# Antibody substitutions against a Like-Sm ribonucleoprotein core

The binder covered a surface of the Like-Sm ribonucleoprotein core from Thermoproteota where several strands met a glutamate-rich loop, with a helical segment at one edge. The strands presented aliphatic side chains alongside charged ones, and the loop offered carboxylates and exposed backbone. All structures and binding outcomes described here were computed, not measured.

Target sequence: MSQQRPASPLRVLREARNRVILVKLKDGSEYIGKLELTDGTMNLILSDCVEVDSETMEPKVKYGRVLIRGSMVVFVSVDYELYGKLPEVSGA

Starting antibody Fv: VH: QVQLVQSGAEVKKPGSSVKVSCKASGGSFDDHYLHWVRQAPGQGLEWIGRIYPAPGYVNYNQKFKGRATITADKSTSTAYMELSSLRSEDTAVYYCARLLNLKKLVLGYWGQGTLVTVSS VL: QIQLTQSPSSLSASVGDRVTITCSASSSSKYFYWYQQKPGKAPKAWIYYISNLVSGVPSRFSGSGSGTDYTLTISSLQPEDFATYYCQQISRYSYTFGGGTKVEIK

In silico complex, binder last:
């Protein structure tokens, strides 16, 4: 009988290294970039980072390589394909 | 002036794949979304997806997820759209397009279109 | 997800006529656009943010919106206006086009 443990949230984030992620901050701003590094407090180093408009996801400002403090993070999406997909829920 | 030049027309059999290219010139390539839109004969416009080349961020219309793959090569300023498992209803003109600018958000630059015909 | 219902699908009109095309959206948004397309050509951007004309678009064109209903109006149809017009709305996850309205010469 095998037991499966749920993946740690921080492990999921570390495994997203070198992928494009989306980050939302407490001030409502959103960023896309390639995750270079993260640590146990969710500090993030992103490359090719751009701030996007939250209503359209269109690029606003290029930042290049940035550090985002974990204390400012509301959420991180580690699977960018989900942003091209509407939740199935209430469509139609 | 921004110009988008696409690869030539293609004739494909059902079940195969097609890869259409779009070379951009006259502006910055990797910091603007490049969109793909198709139009079946006598039909309307249908958005396939977009790529932001700098980080490689891609979004797809859900209808095409699993079949469409959008990529970009920054060194050649060229975007690609590959559509797999082709069917006759995929016969269409495929356009690449870009926004005029980030303040207006209207698709103002369009390639000439690439006709893909899927027939047995 | 956004759904756009454009009507009519086609119409016949004479030079000088006032033409109105409608587009009904499943949700309201300021990110609403119109395109003109002539046969064998790529679409052209025509109106952005509901009512603003793209540079070079004649002033006989206008756009408006109320709630989820949007219109494109041509006050006095000219020979070069016979084309297909598409509405479009942008959301966070999609670019949605209406089905188009073909404006034909009577």
């Amino acid at each position: 009988m095998s037991q499966q443990r749920p993946a740690s949230p921080l492990r999921v984030l570390r495994e997203a290294r070198n992928r494009v992620i989306l980050v939302k901050l407490k001030d409502g701003s959103e960023y896309i970039g390639k995750l270079e590094l993260t640590d146990g407090t969710m500090n993030l180093i992103l490359s090719d980072c751009v701030e996007v408009d939250s209503e359209t996801m269109e690029p606003k400002v290029k930042y290049g390589r940035v550090l985002i403090r974990g204390s400012m993070v509301v959420f991180v999406s580690v699977d960018y394909e989900l942003y091209g997909k509407l939740p199935e829920v209430s469509g139609a | 002036q921004v110009q988008l030049v696409q690869s030539g027309a293609e004739v494909k059999k059902p079940g195969s794949s097609v890869k259409v290219s779009c070379k951009a010139s006259g502006g910055s390539f990797d910091d603007h979304y490049l969109h793909w839109v198709r139009q079946a004969p006598g039909q309307g416009l249908e958005w396939i997806g977009r790529i932001y080349p700098a980080p490689g961020y891609v979004n797809y219309n859900q209808k095409f997820k699993g079949r469409a793959t959008i990529t970009a090569d920054k060194s050649t300023s060229t975007a690609y759209m590959e559509l797999s498992s082709l069917r006759s209803e995929d016969t269409a003109v495929y356009y690449c397009a870009r926004l005029l600018n980030l303040k207006k958000l209207v698709l103002g630059y369009w390639g000439q279109g690439t006709l893909v015909t899927v027939s047995s | 997800q956004i759904q756009l219902t454009q009507s009519p699908s086609s119409l016949s009109a004479s030079v000088g006529d006032r033409v109105t095309i409608t587009c009904s959206a499943s949700s309201s948004s300021k990110y609403f656009y119109w395109y003109q397309q002539k046969p064998g050509k790529a679409p052209k951007a025509w109106i952005y943010y509901i009512s603003n004309l793209v540079s070079g678009v004649p002033s006989r064109f206008s756009g408006s919106g109320s709630g989820t209903d949007y219109t494109l109006t041509i006050s006095s149809l000219q020979p070069e206006d016979f084309a297909t017009y598409y509405c479009q709305q942008i959301s966070r996850y999609s670019y949605t086009f209406g089905g188009g309205t073909k404006v034909e010469i009577k």

Residues are numbered sequentially along each chain, not by an antibody convention. Each candidate was made from the current lead, the best design up to that point, and compared with it.

## Heavy CDR2 beside the target strands

The predicted affinity conferred by valine in place of heavy Ala54 exceeded that of the starting design. Alanine had only grazed target Asp48, whereas valine formed a backbone hydrogen bond to target Lys62. The pose shifted, and heavy Asp30 and Tyr52 also gained contacts with that lysine, although some packing elsewhere was lost. Since valine's side chain cannot form hydrogen bonds, it probably helped by repositioning the loop. This candidate became the current lead.

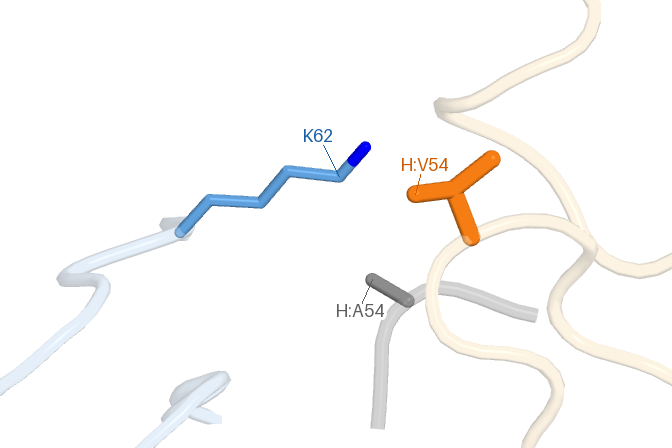
Valine (orange) in place of heavy Ala54 (gray), with target Lys62 in blue. These views use one predicted model apiece and draw its polar contacts as dashes; the text counts only contacts that most of the models share.

## The light chain and the acidic loop

The candidate with asparagine in place of light Arg92 greatly underperformed the current lead in predicted binding. This CDR3 arginine had formed a salt bridge with target Glu30, hydrogen-bonded to the backbone of target Ser54, and lain against target Ser54, Glu55 and Met57. Short, neutral asparagine seemed ill suited to those roles, but no reliable pose emerged to show its contacts.

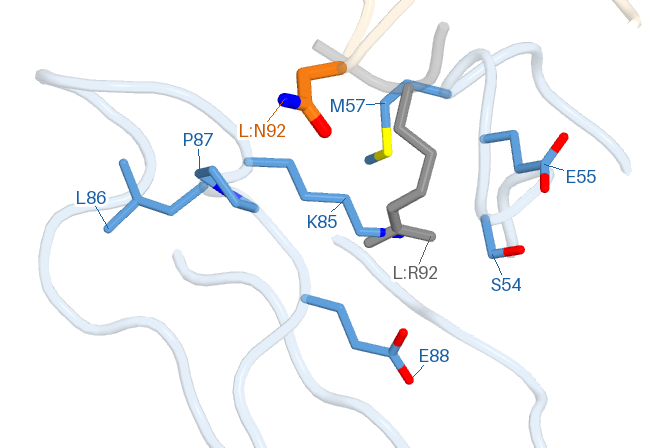
Asparagine in place of light Arg92, with target residues including Ser54, Glu55 and Met57.

With leucine in place of light Val54, modelled binding was essentially maintained. Neither side chain made a lasting target contact from this CDR2 position, and valine was kept.

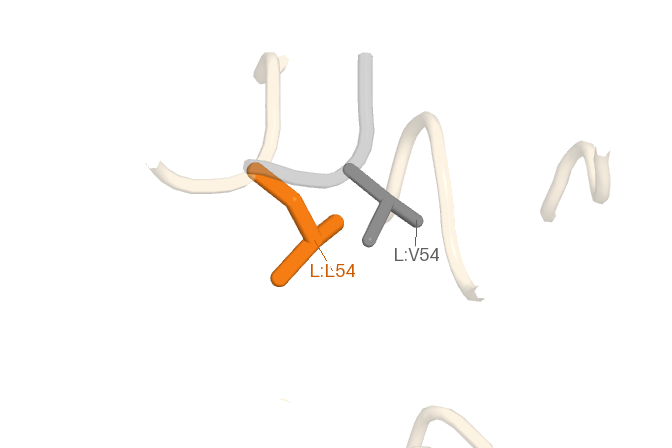
Leucine in place of light Val54, with no target residue near enough to draw.

For the candidate with arginine in place of light Ser91, the computed strength of binding shrank. Both residues merely brushed target Glu55 from CDR3, so the added charge found no salt bridge. Contacts were gained and lost elsewhere without clearly explaining the decline.

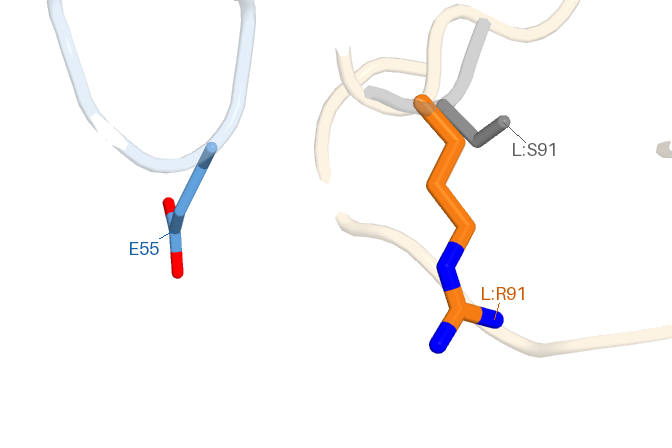
Arginine in place of light Ser91, beside target Glu55.

Predicted engagement with the target faded with tryptophan in place of light Arg92. Tryptophan kept the hydrogen bond to target Ser54 and the packing against target Glu55 and Met57, and added a backbone hydrogen bond with that glutamate. However, the salt bridge to target Glu30 disappeared, as did the bond from heavy Tyr33 to the backbone of target Met57. Aromatic bulk apparently could not make up for the charge.

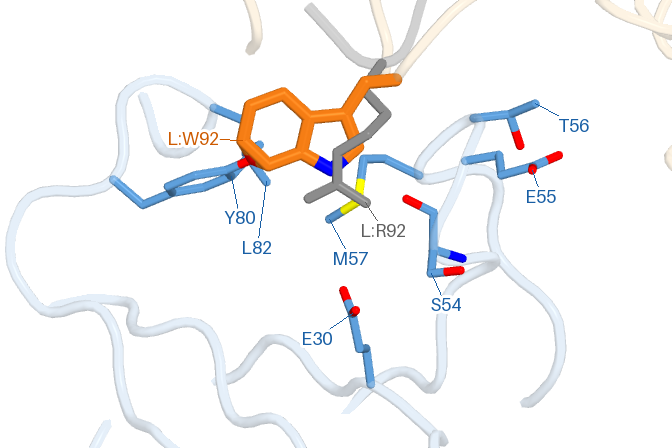
Tryptophan in place of light Arg92, with target residues including Glu30, Ser54, Glu55 and Met57.

The expected affinity conferred by arginine in place of light Tyr31 trailed that of the current lead. This CDR1 tyrosine had hydrogen-bonded to target Glu55 and rested against it and target Thr56. Arginine retained the packing and formed a salt bridge with the glutamate, but the pose shifted. A flexible, charged side chain is costly to order and desolvate, which may have outweighed the new pairing.

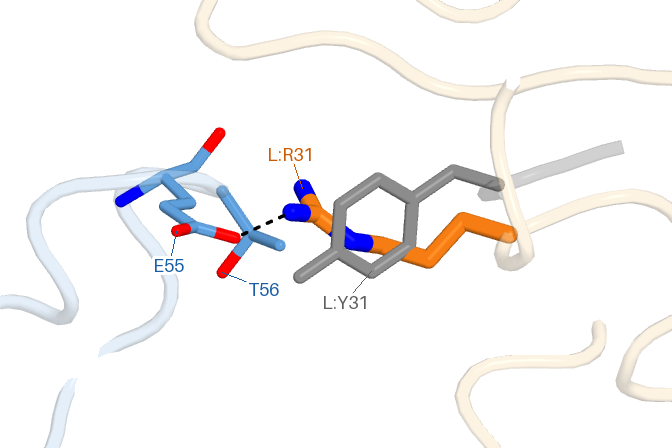
Arginine in place of light Tyr31, beside target Glu55 and Thr56.

The candidate with valine in place of light Arg92 underperformed the current lead in modelled binding. Valine touched target Thr56 and Met57 but gave up the salt bridge to target Glu30 and the hydrogen bond to target Ser54. Heavy Tyr33 again lost its bond to the target backbone, and new heavy-chain contacts with the target's tail did not compensate. Taken together, the substitutions here suggested a need for both reach and positive charge.

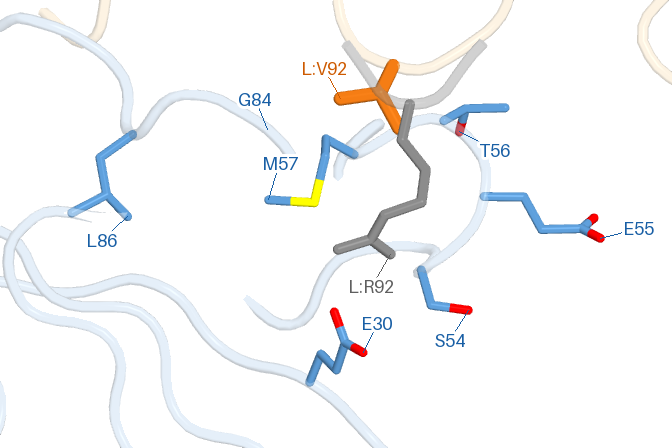
Valine in place of light Arg92, with target residues including Glu30, Ser54, Thr56 and Met57.

## In and around the heavy-chain loops

With methionine in place of heavy Leu34, predicted binding was greatly enhanced. Neither residue held a contact with the target from this CDR1 position, yet the pose changed. Heavy Val54 settled against target Asp48, heavy Pro55 against target Val20, and heavy Tyr57 against target Met57. Meanwhile heavy Tyr52 left target Lys62, and heavy Tyr57 lost its hydrogen bond to the backbone of target Asp48. This position usually faces the antibody core, so methionine may have acted by adjusting the support beneath the loops. The candidate became the current lead, carrying heavy Val54 and Met34.

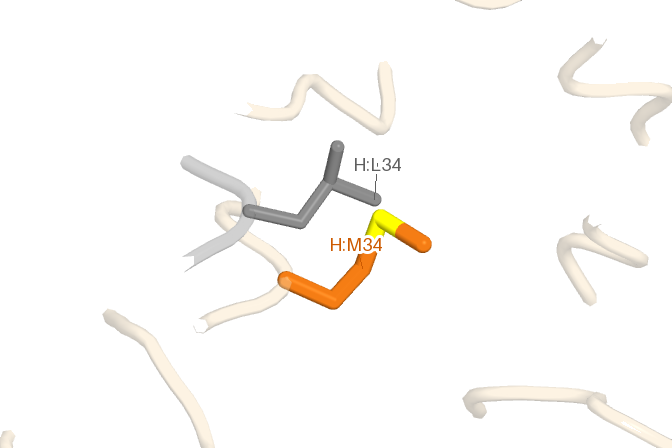
Methionine in place of heavy Leu34, with no target residue near enough to draw.

For the candidate with serine in place of heavy Lys104, the computed strength of binding shrank sharply. Neither CDR3 residue engaged the target steadily, but the pose shifted and the heavy CDR2 packing that had arrived with Met34 was lost. The effect was presumably indirect, through loop conformation or weaker attraction to an acidic surface.

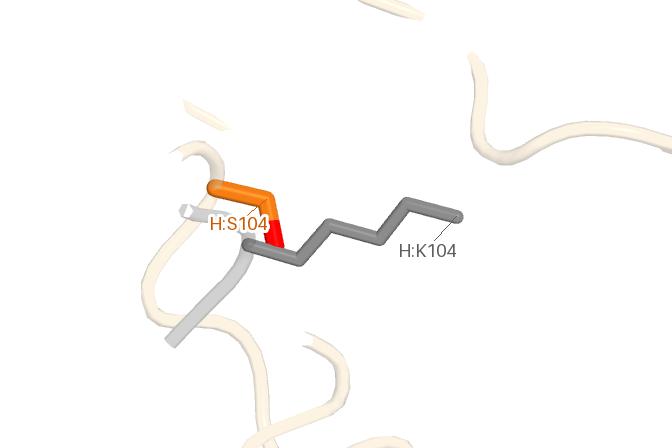
Serine in place of heavy Lys104, with no target residue close enough to show.

Modelled engagement faded markedly with valine in place of heavy Tyr52. The CDR2 ring had rested on target Val50 and Pro59, whereas valine scarcely reached target Ile32 and Pro59. Heavy Asp30 and Asp31 also lost their salt bridges to target Lys62. A large side chain probably both covered this hydrophobic patch and kept the neighbouring loop in position.

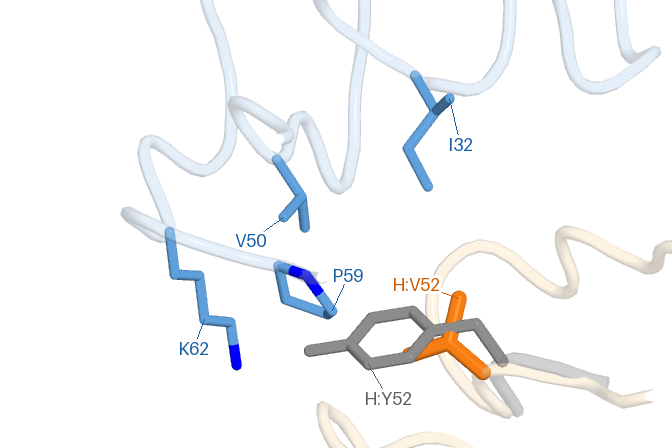
Valine in place of heavy Tyr52, with target Ile32, Val50, Pro59 and Lys62.

The predicted affinity conferred by glutamate in place of heavy Asp31 roughly equalled that of the current lead. This CDR1 residue's salt bridge to target Lys62 gave way to glancing contact with target Pro59 and Lys62. Heavy Asp30 still paired with the lysine, and heavy Tyr52 gained packing against target Ile32, which may have cushioned the loss. Aspartate was kept.

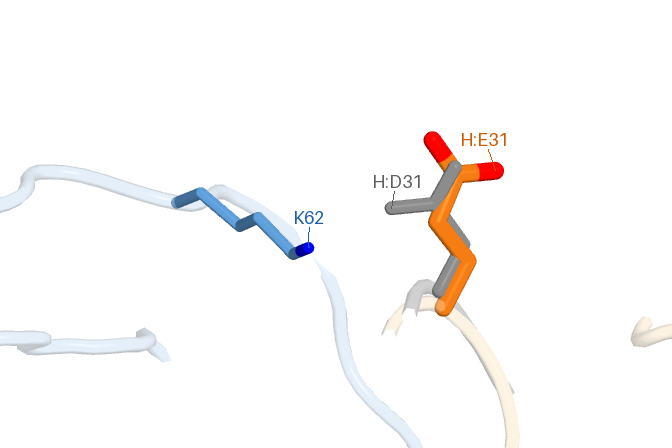
Glutamate in place of heavy Asp31, beside target Lys62.

## Light CDR1 and CDR3 around target Thr56 and Met57

The candidate with arginine in place of light Tyr93 underperformed the current lead in computed binding. The CDR3 tyrosine had lain against target Met57 and Gly84, while arginine contacted target Tyr80 instead. The pose shifted and heavy CDR2 lost packing against target Val20, Asp48 and Met57, a plausible source of the penalty.

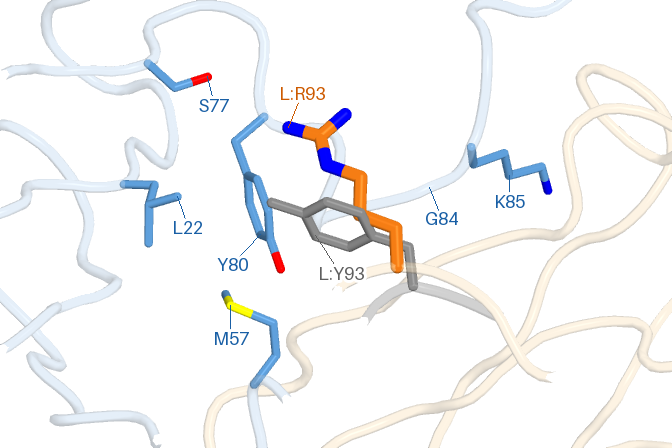
Arginine in place of light Tyr93, with target residues including Met57, Tyr80 and Gly84.

With threonine in place of light Tyr93, predicted binding was about maintained. Threonine only skimmed target Met57, but the rest of the interface held. The ring therefore seemed dispensable, and arginine's penalty more likely reflected the rearrangement that accompanied it. The current lead retained tyrosine.

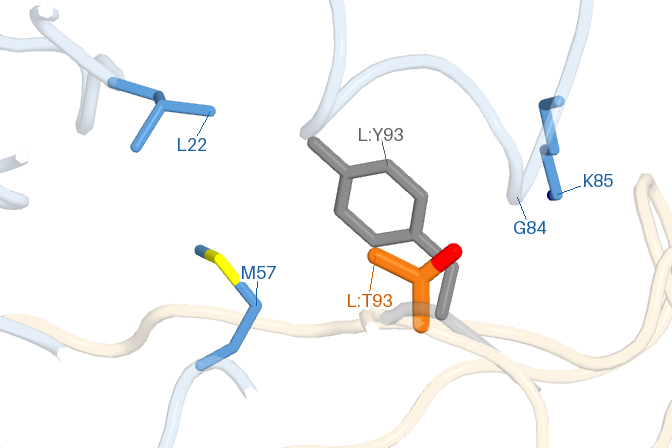
Threonine in place of light Tyr93, with target Leu22, Met57, Gly84 and Lys85.

For the candidate with leucine in place of light Tyr31, the expected strength of binding shrank steeply. Leucine preserved the packing against target Glu55 and Thr56 but could not hydrogen-bond to the glutamate. The pose also moved, again costing heavy CDR2 packing. Since arginine had also fallen short here, the site appeared to prefer a rigid ring bearing a hydrogen-bond donor.

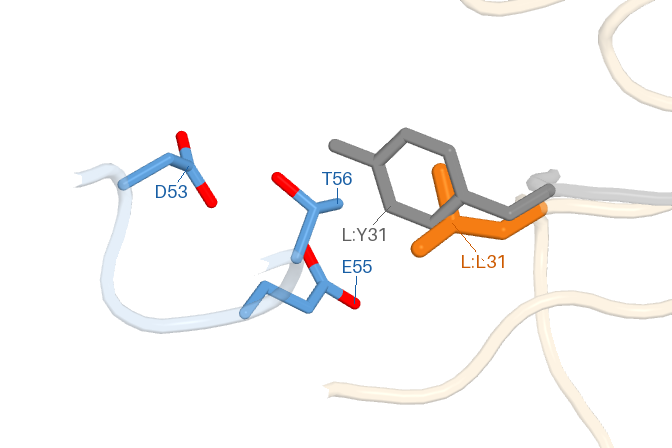
Leucine in place of light Tyr31, with target Asp53, Glu55 and Thr56.

Predicted engagement intensified with arginine in place of light Ile90. Isoleucine had made no persistent target contact in the current lead. Arginine reached from CDR3 to form a salt bridge with target Glu58 and a hydrogen bond to the backbone of target Thr56, lying against both residues. Light Tyr95 lost its hydrogen bond to that glutamate, but a guanidinium group serving both carboxylate and backbone apparently more than repaid the loss. This candidate became the current lead.

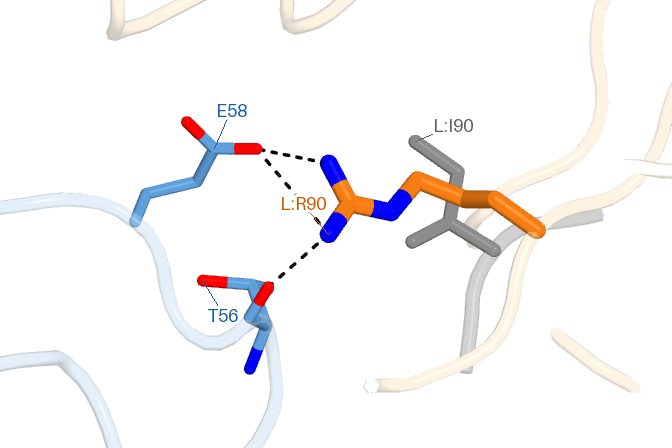
Arginine in place of light Ile90, beside target Thr56 and Glu58.

## The heavy-chain side of the interface

The modelled affinity conferred by serine in place of heavy Lys104, now alongside light Arg90, roughly equalled that of the current lead. Again neither residue held a target contact, and this time only the packing of heavy Leu102 against target Pro59 was lost. Light Arg90 may have supplied enough charge or anchoring to make this previously costly substitution tolerable. Lysine was kept.

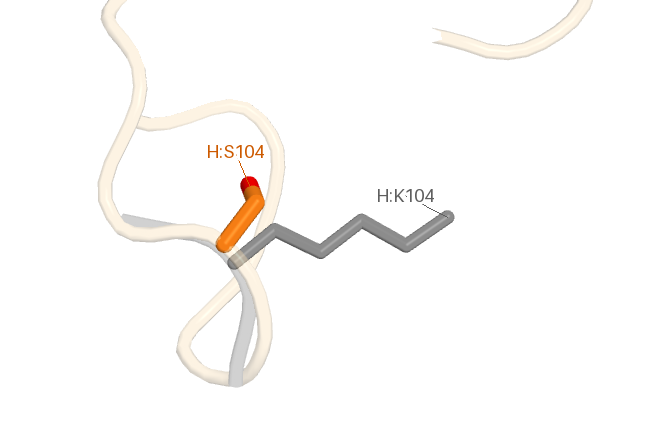
Serine in place of heavy Lys104, with no target residue within drawing range.

The candidate with tyrosine in place of heavy His32 paralleled the current lead in predicted binding. Neither CDR1 side chain had a stable target partner, and no other contacts changed, so histidine stayed.

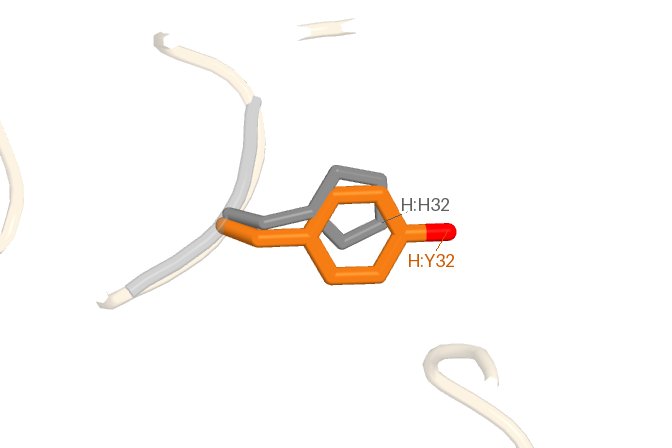
Tyrosine in place of heavy His32, with no target residue near enough to draw.

With phenylalanine in place of heavy Tyr52, computed binding was essentially maintained. Both rings covered target Ile32, Val50 and Pro59. Set beside the large loss with valine, this suggested that the ring mattered and the hydroxyl contributed little. Tyrosine was retained.

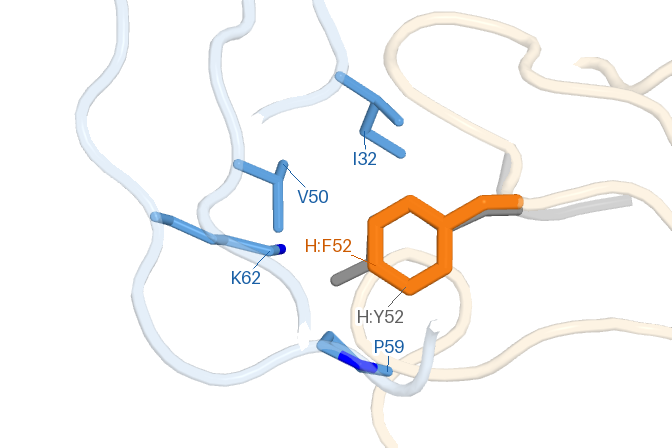
Phenylalanine in place of heavy Tyr52, with target Ile32, Val50, Pro59 and Lys62.

## The interface as a whole

The best candidate combined valine in place of heavy Ala54, methionine in place of heavy Leu34 and arginine in place of light Ile90. Its predicted binding ranked far above that of the starting design, and its interface was modelled with confidence.

Final antibody Fv: VH: QVQLVQSGAEVKKPGSSVKVSCKASGGSFDDHYMHWVRQAPGQGLEWIGRIYPVPGYVNYNQKFKGRATITADKSTSTAYMELSSLRSEDTAVYYCARLLNLKKLVLGYWGQGTLVTVSS VL: QIQLTQSPSSLSASVGDRVTITCSASSSSKYFYWYQQKPGKAPKAWIYYISNLVSGVPSRFSGSGSGTDYTLTISSLQPEDFATYYCQQRSRYSYTFGGGTKVEIK

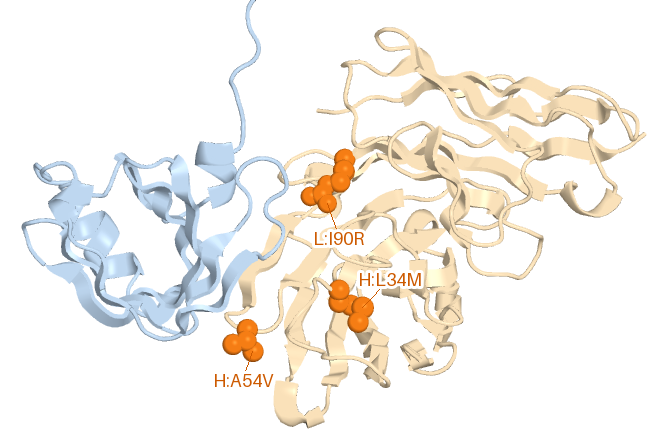
The whole final complex, with the target pale blue, the binder pale orange and side chains that differ from the start as orange spheres.

The predictions favored a binder that met the target's acidic side chains and exposed backbone with precisely placed donors. Light Arg90 paired with target Glu58, light Arg92 with target Glu30, and light Tyr31 with target Glu55. Heavy Tyr33, Arg50 and Tyr57 also sat in the interface, though they were never varied. Over the hydrophobic patch of target Ile32, Val50 and Pro59, the predictions favored an aromatic ring at heavy position 52, supported by valine at heavy 54 and methionine at heavy 34.

They disfavored neutral replacements for light Arg92, leucine or arginine at light 31, and a small side chain at heavy 52. Removing heavy Lys104 was tolerated only with light Arg90 present. Positive charge was no general remedy, since arginine at light 91 or 93 also lowered predicted binding. It was favored where the side chain could reach both a target carboxylate and the loop backbone without displacing the rest of the interface.